The target is a DUF4286 family protein from Chloroflexota.

Target sequence: MAKWLLLVHTECTDPAREAEFNQWYDKTHLPDVLETPGFVRAIRYVNTDPEAVPGKFLAAYEIETEDIERTMATLRERLAKLKEAGRYSDLLVRVSWAVYREISSLTG

Starting nanobody (numbered sequentially, not by an antibody scheme): QVQLVESGGGLVQAGDSLTLSCAASGRTIEGYSMGWFRQHPGKEREFVASIEGFIGSTYYADSVKGRFTISRDDVKNMVYLQMNSLKPEDTAVYYCAAQRYQGIPLRPEYVDYWGQGTQVTVSS

Backbone model:
């Protein structure tokens, strides 16, 4: 099974509502994304050096799939429907995103 | 580097339709929100419309909602603005723009690349 990482750098549009943004992300958005077939784990991080890479927050998704193009198309369709259904926060700014294929690993 | 070239501007009558095109080169636009600003003589550029690259969400200025439709073709690396029911107030230079930040409408301070602009003139 091929392994992938989706990294999504984000910010909150309103710094005064950042706690609300993070609560939505953790309680609603991460579970919604993880329901996508092939998504197996999600971890969120706060960026300690936004000058090096823009975006105060990072969502990292581990994906296992033989067809990353189909998996990403499914994710895009699901997210569009979730936004239409009112499950998206109006606080979300998506700064950048990228998909990486795992080429090696070491477990300590 | 992304280079943006607008086309399709011109002179039309009030009530007419016009389609603007923006051809992108250098890189695929898949990673960018794409959109249009316009500039009336002697005024600052104002936002018209934008479309995200990730989930395809669209945003419109109130003055163009229901009349203008933005779309994109990432295979052809093109962005389109369909302008219907044109009014004299729509007369402006229209600029194509590319912005990496998604989830929000295009904002001038976040735009990474601008086109040269194309003139649209709507006579009464």
């Amino acid at each position: 099974m091929a392994k992938w990482l989706l990294l999504v750098h984000t910010e909150c549009t309103d710094p005064a509502r950042e706690a609300e943004f993070n609560q939505w992300y953790d309680k609603t958005h991460l579970p919604d994304v993880l329901e996508t077939p092939g998504f197996v784990r999600a971890i969120r991080y706060v960026n300690t050096d936004p000058e090096a890479v823009p975006g105060k927050f990072l969502a990292a998704y581990e994906i296992e799939t033989e067809d990353i193009e189909r998996t990403m198309a499914t994710l895009r369709e699901r997210l569009a429907k979730l936004k239409e259904a009112g499950r998206y926060s109006d606080l979300l700014v998506r700064v950048s995103w990228a998909v990486y294929r795992e080429i090696s690993s070491l477990t300590g | 580097q992304v280079q943006l070239v607008e086309s399709g501007g011109g002179l039309v009558q009030a009530g007419d339709s016009l389609t603007l095109s923006c051809a992108a080169s250098g890189r695929t636009i898949e990673g960018y929100s794409m959109g249009w600003f316009r500039q009336h003589p002697g005024k600052e550029r104002e936002f018209v419309a934008s479309i995200e690259g990730f989930i395809g969400s669209t945003y419109y200025a109130d003055s163009v909602k229901g009349r203008f439709t933005i779309s994109r073709d990432d295979v052809k690396n093109m962005v389109y603005l369909q302008m219907n029911s044109l009014k004299p107030e729509d007369t402006a230079v229209y600029y194509c723009a590319a912005q990496r930040y998604q989830g929000i409408p295009l904002r001038p301070e976040y735009v990474d690349y601008w086109g040269q602009g194309t003139q649209v003139t709507v006579s009464s």

All structures and binding outcomes here are predicted, and none has been measured.

The first variant is Q102D, in CDR3. The starting nanobody has no reliably modelled position on the target, so Gln102 has no contacts to describe. Predicted affinity is far higher, and this variant becomes the incumbent. Asp102 forms a salt bridge and a backbone-to-backbone hydrogen bond with Arg94, on a target strand, and rests against both that arginine and target Trp97. The added negative charge probably anchors the loop to the strand.

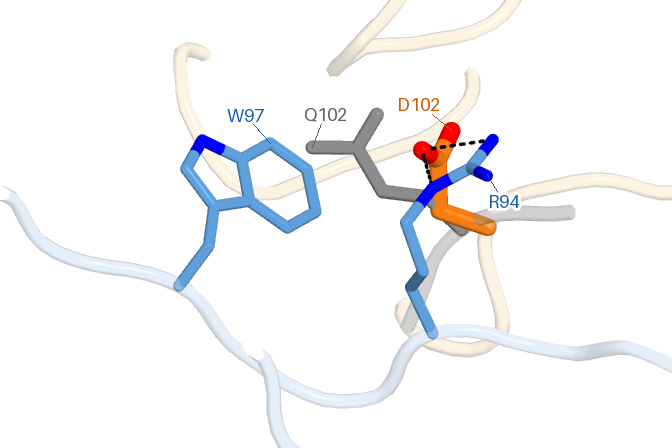
Q102D beside target Arg94 and Trp97, with the old side chain in gray, the new one in orange and target residues in blue. The close-ups each come from a single predicted structure, whose polar contacts are dashed; the text follows the consensus of the predictions, so the two can differ.

G31L replaces a CDR1 glycine that only grazes target Trp97. Predicted binding is essentially unchanged, so the substitution is not kept. Leu31 lies against target Ser96 and Trp97, and binder Arg100 gains a hydrogen bond to the backbone of target Val95. The contacts do not explain why these additions bring no benefit.

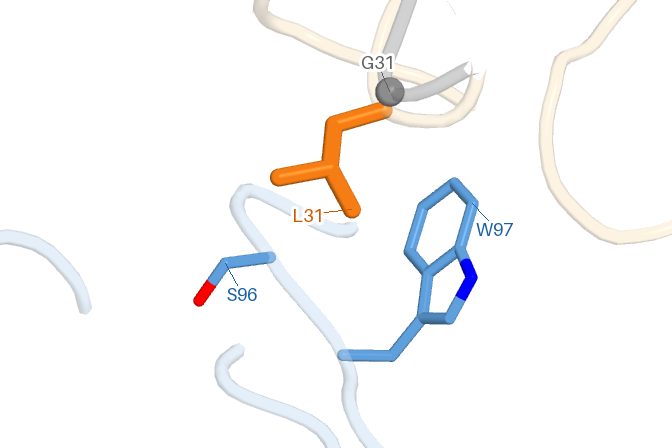
G31L with target Ser96 and Trp97.

R100T+Y101G+G103A changes CDR3 on both sides of Asp102. Arg100 brushes target Arg94 and Val95, Tyr101 sits against target Val93 and Val95, and the Gly103 backbone hydrogen-bonds to target Lys83. This is a much poorer predicted binder, with no dependable placement on the target. Losing the aromatic ring or altering the loop's flexibility could be responsible, but the substitutions cannot be judged separately.

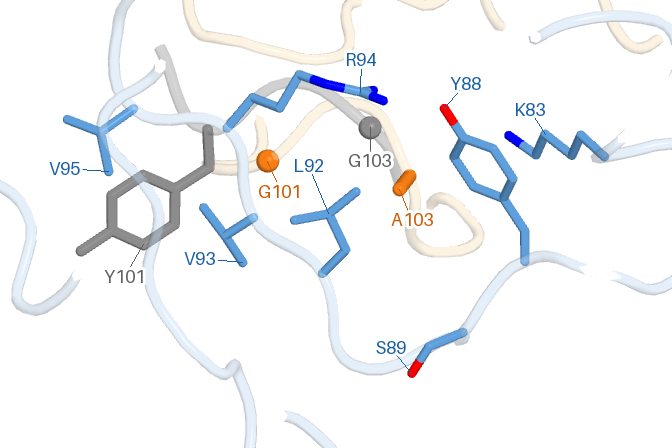
Y101G and G103A among target residues including Lys83, Val93 and Val95.

Next comes F54M+R100I. In CDR2, Phe54 nestles among target Met72, Leu75, Arg94 and Trp97 and hydrogen-bonds through its backbone to target Arg76, while Arg100 makes only its glancing contacts. The modelled interaction gets much weaker. Met54 keeps the backbone bond and still meets target Arg94 and Trp97, but exchanges the helical Met72 and Leu75 for Leu6. Ile100 stays marginal, and binder Gly103 loses its bond to target Lys83. A flexible methionine may fill the space between helix and strands less well than a ring, though Ile100 could also contribute.

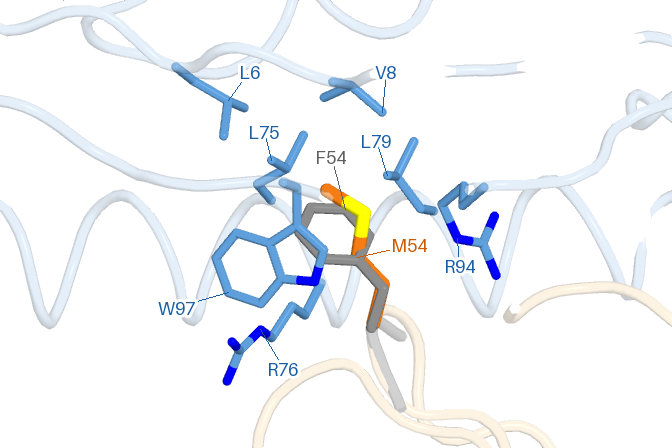
F54M among target residues including Leu6, Leu75, Arg76, Arg94 and Trp97.

S57N+R100K+D102I alters Ser57 in CDR2, which skims target Ala80 and Lys83, along with the lightly engaged Arg100 and the aspartate paired with target Arg94. Predicted binding is sharply reduced, and no convincing complex emerges. Isoleucine cannot form a salt bridge, making D102I the natural suspect, although it is not tested alone.

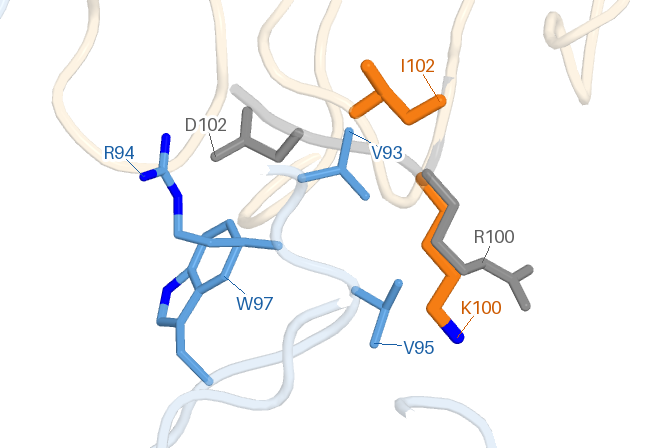
D102I and R100K, overlaid on the incumbent's pose, with target Val93, Arg94, Val95 and Trp97.

In I55Y+Y101G, the outgoing CDR2 isoleucine leans on Leu79 and Lys83 of the target helix, and the outgoing tyrosine on target Val93 and Val95. Predicted affinity is far lower, and the nanobody's position becomes uncertain. Tyr55 may be too bulky to fit against the helix, or Gly101 may cost packing and loosen CDR3.

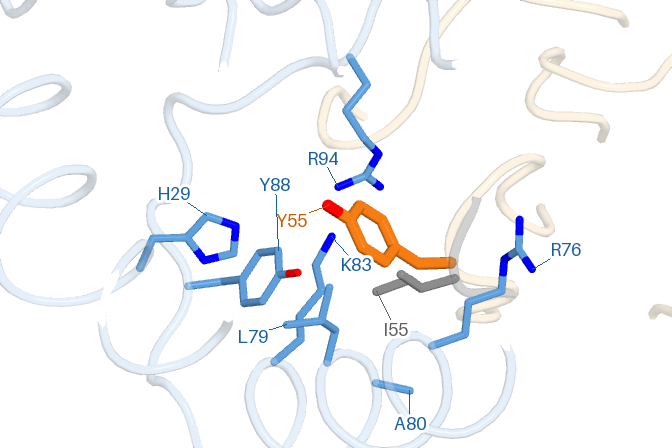
I55Y, overlaid on the incumbent's pose, with target residues including Leu79, Ala80 and Lys83.

G53S+S57D+Y59N lies entirely in CDR2. Gly53 just reaches target Trp97, Ser57 skims target Ala80 and Lys83, and Tyr59 hydrogen-bonds to that lysine. The result is a far poorer predicted binder. Ser53 remains peripheral, Asp57 forms a salt bridge with target Lys83, and binder Phe54 picks up target Leu79. However, Asn59 makes no lasting contact, and the lysine also loses binder Ile55 and Gly103. The new charge pair apparently cannot make up for the disrupted arrangement around it.

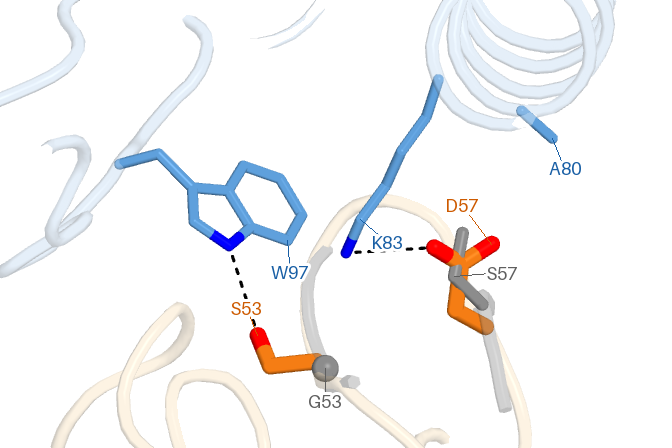
S57D and G53S with target Ala80, Lys83 and Trp97.

E52D shortens a CDR2 side chain that forms salt bridges with target Lys83 and Arg94. The modelled interaction gets weaker. Asp52 keeps both bridges and binder Ser57 settles against the lysine, but the hydrogen bond from binder Gly103 disappears. Since the charge is the same, reach probably matters: a shorter acid may pull its partners out of their preferred positions.

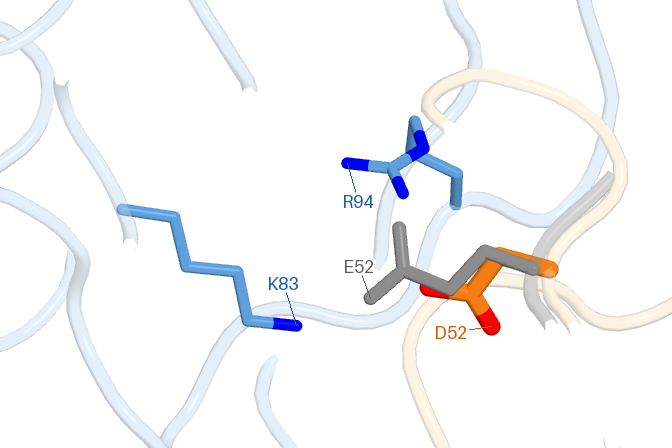
E52D with target Lys83 and Arg94.

E30R reverses the charge of a CDR1 residue in faint contact with target Trp97. Predicted affinity is lower. Arg30 is just as peripheral, and binder Phe54 gains a contact with target Leu6, so the contacts offer no clear explanation.

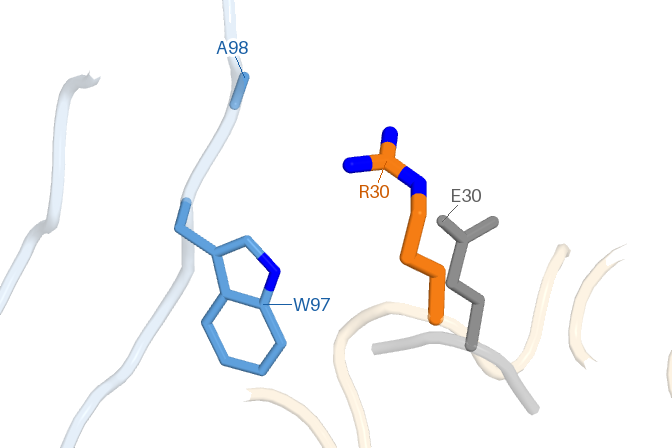
E30R with target Trp97 and Ala98.

G31L+Y32F+Y101R spans CDR1 and CDR3. Gly31 grazes target Trp97, Tyr32 has no consistent partner, and Tyr101 covers target Val93 and Val95. Predicted binding is improved, and all three substitutions join Asp102 in the incumbent. Leu31 again lies on target Ser96 and Trp97, with binder Arg100 bonding to the backbone of target Val95. Phe32 stays off the interface, and Arg101 rests on target Val93, presumably through its aliphatic stem. G31L alone was neutral, so the gain seems to need at least one of the other substitutions.

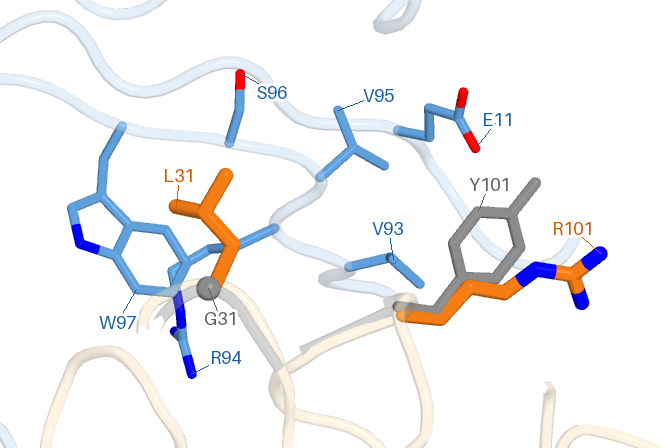
Y101R and G31L with target Glu11 and the stretch from Val93 to Trp97.

D102Q restores the original glutamine where the aspartate pairs with target Arg94 and touches Trp97. The modelled interaction gets much weaker. Gln102 retains only the backbone hydrogen bond to the arginine. Binder Leu31 slips off target Ser96, and binder Arg100 and Gly103 lose their hydrogen bonds. New contacts, including a salt bridge from binder Arg101 to target Glu11, do not compensate. This reversal supports the idea that the carboxylate holds the surrounding loop in place.

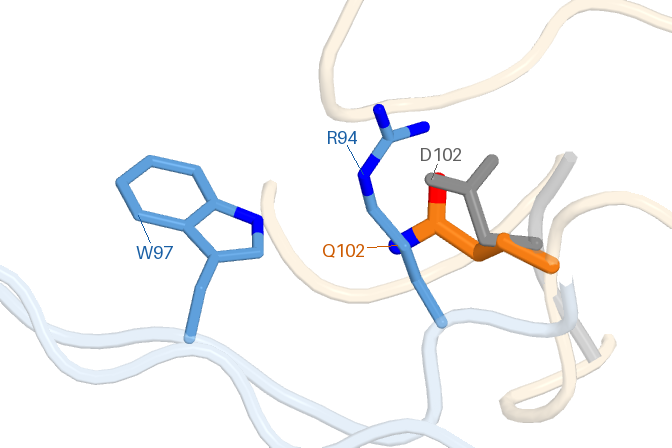
D102Q with target Arg94 and Trp97.

L31Q+D102Q removes the same salt-bridging aspartate together with the leucine that covers target Ser96 and Trp97. Predicted binding is reduced. CDR3 loses and gains the same contacts as with D102Q alone, but Gln31 both touches target Trp97 and hydrogen-bonds to its backbone. That bond may be why the drop is smaller this time.

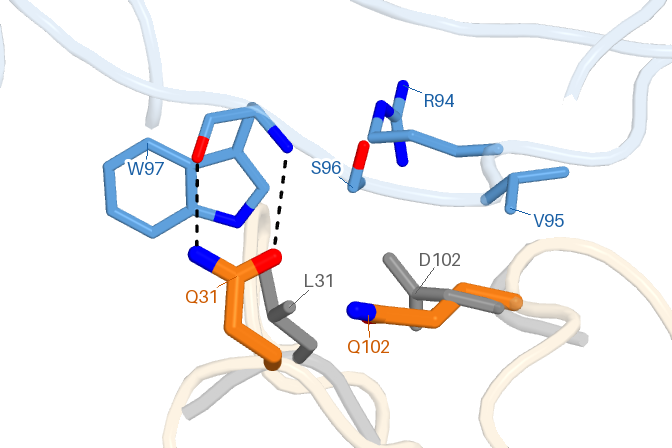
D102Q and L31Q with target Arg94, Val95, Ser96 and Trp97.

L31I+S57R+R100M involves every CDR. Leu31 lies on target Ser96 and Trp97, Ser57 now skims only target Ala80, and Arg100 bonds to the backbone of target Val95. Predicted affinity is much lower, with no trustworthy binding geometry. Methionine cannot reproduce the arginine's hydrogen bond, Arg57 might repel target Lys83, and the branching of Ile31 may fit poorly. Any of these could contribute.

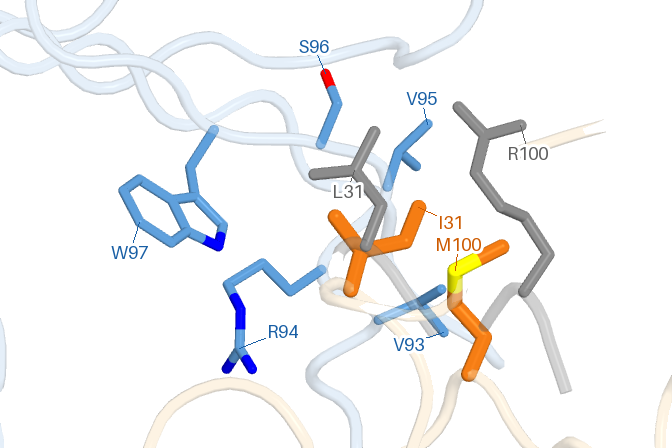
L31I and R100M with the target stretch from Val93 to Trp97.

L31Q+M34I+D102Q again replaces the leucine on target Ser96 and Trp97 and the aspartate on target Arg94, and also changes CDR1 Met34, which has no persistent target contact. It is a poorer predicted binder than the incumbent. The glutamines behave as before, and Ile34 stays out of the interface. Binder Ile55 gains target Ala80 and Tyr88, while binder Phe54 loses target Leu75 and Arg76. M34I thus seems to shift CDR2 indirectly without making up for the missing aspartate.

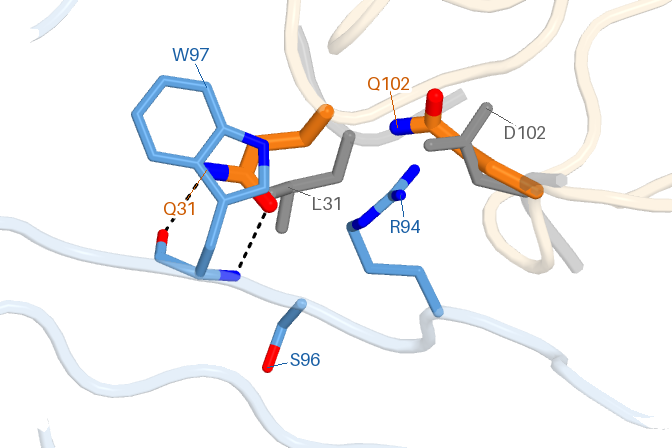
D102Q and L31Q with target Arg94, Ser96 and Trp97.

E30R+D102Q replaces two acids, one at the fringe of target Trp97 and the other paired with target Arg94. Predicted binding is greatly reduced. Arg30 only brushes target Trp97 and Ala98, and Gln102 keeps just its backbone bond. Binder Arg101 again finds target Glu11, while binder Arg100 and Gly103 lose their hydrogen bonds. The resemblance to D102Q alone points to the lost aspartate.

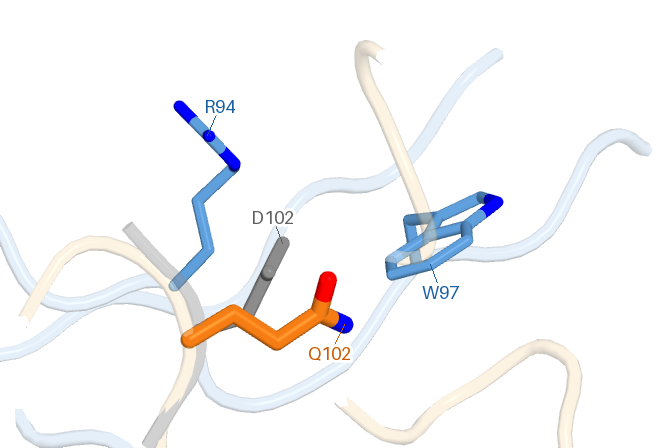
D102Q with target Arg94 and Trp97.

G103W puts the largest side chain at a CDR3 position whose backbone bonds to target Lys83. The modelled interaction gets far weaker, and the complex can no longer be placed reliably. There may be no room for an indole, or the loop may need a backbone shape that favors glycine.

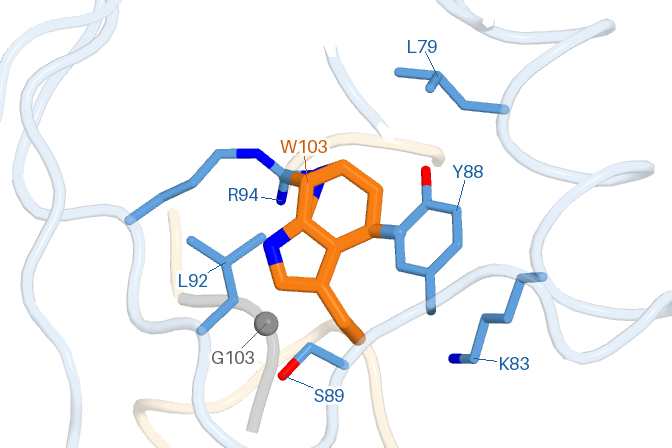
G103W among target residues including Leu79, Lys83, Tyr88 and Leu92.

E30R+I104Q changes the glutamate that grazes target Trp97 and a CDR3 isoleucine resting on target Val93. Predicted affinity is higher, and both substitutions are carried forward. Gln104 keeps the valine contact, adds target Thr13, and hydrogen-bonds to the backbones of target Asp90 and Leu92. Arg30 now bonds to the backbone of target Trp97, while binder Phe54 lets go of target Leu75. Glutamine plausibly suits this junction of loop and strand because its stem can pack while its amide satisfies exposed backbone groups. E30R alone was unfavorable on an earlier incumbent, which hints that I104Q drives the gain, but Arg30 makes a new bond here and the credit cannot be divided.

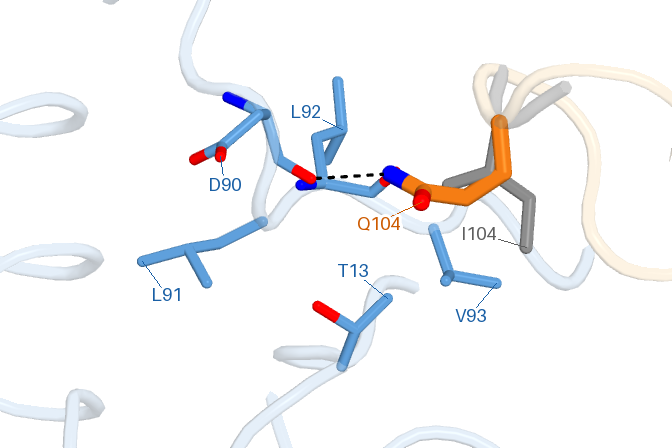
I104Q with target Thr13, Asp90, Leu91, Leu92 and Val93.

F54Y+Y59N returns to CDR2, where Phe54 now sits among target Leu6, Met72, Arg94 and Trp97, and Tyr59 bonds to target Lys83. Predicted binding is reduced. Tyr54 keeps target Arg76, Arg94 and Trp97 but trades Leu6 and Met72 for Val8. Asn59 has no stable partner, and binder Gly103 also releases the lysine. A hydroxyl may be unwelcome in the largely nonpolar pocket, and asparagine is probably too short to stand in for Tyr59.

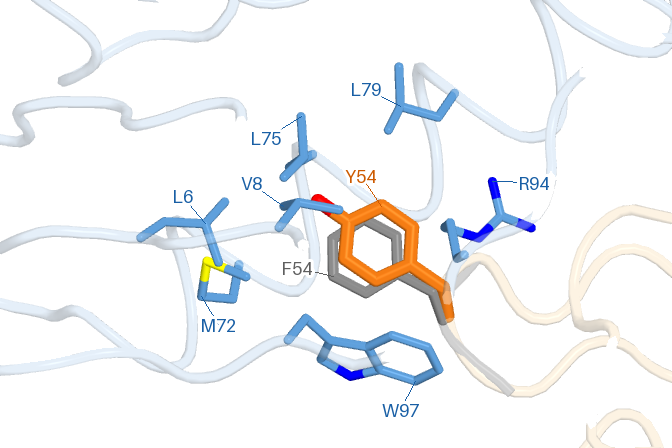
F54Y among target residues including Leu6, Val8, Met72, Arg94 and Trp97.

The best design overall is E30R+G31L+Y32F+Y101R+Q102D+I104Q, a far better predicted binder than the starting nanobody, with a confidently modelled interface.

Its sequence: QVQLVESGGGLVQAGDSLTLSCAASGRTIRLFSMGWFRQHPGKEREFVASIEGFIGSTYYADSVKGRFTISRDDVKNMVYLQMNSLKPEDTAVYYCAAQRRDGQPLRPEYVDYWGQGTQVTVSS

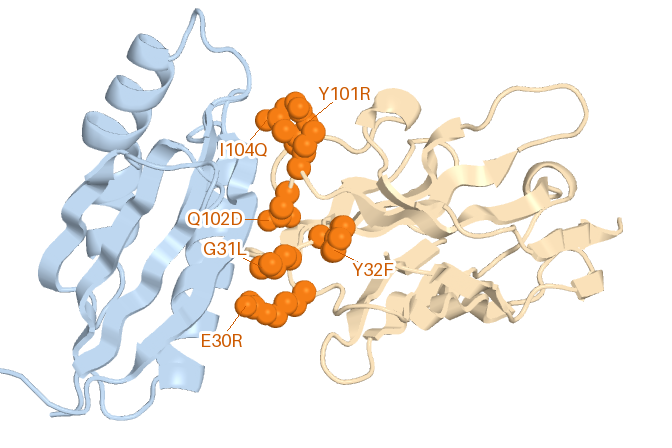
The whole final complex, with the target in pale blue, the binder in pale orange and side chains that differ from the start as orange spheres.

The predictions favor a binder organized around target Arg94 and Lys83. The clearest preference is for aspartate at binder position 102, engaging the arginine through both charge and backbone. Binder Glu52 bridges both basic residues and does better than the shorter aspartate, while binder Tyr59 and the backbone of Gly103 hydrogen-bond to the lysine.

Around this polar center, the favored packing comes from binder Phe54 between the target's helix and strands, Ile55 on the helix, Leu31 on target Ser96 and Trp97, and Arg101 on target Val93. At the edges, long polar side chains, binder Gln104 and Arg30, reach the target backbone and are favored as a pair.

The predictions argue against neutralizing binder Asp102, shortening Glu52 or putting bulk at Gly103. They also disfavor glycine at binder position 101 and replacements of Phe54, Ile55, Ser57, Tyr59 or Arg100, though less certainly, since those appear only in combination with other substitutions.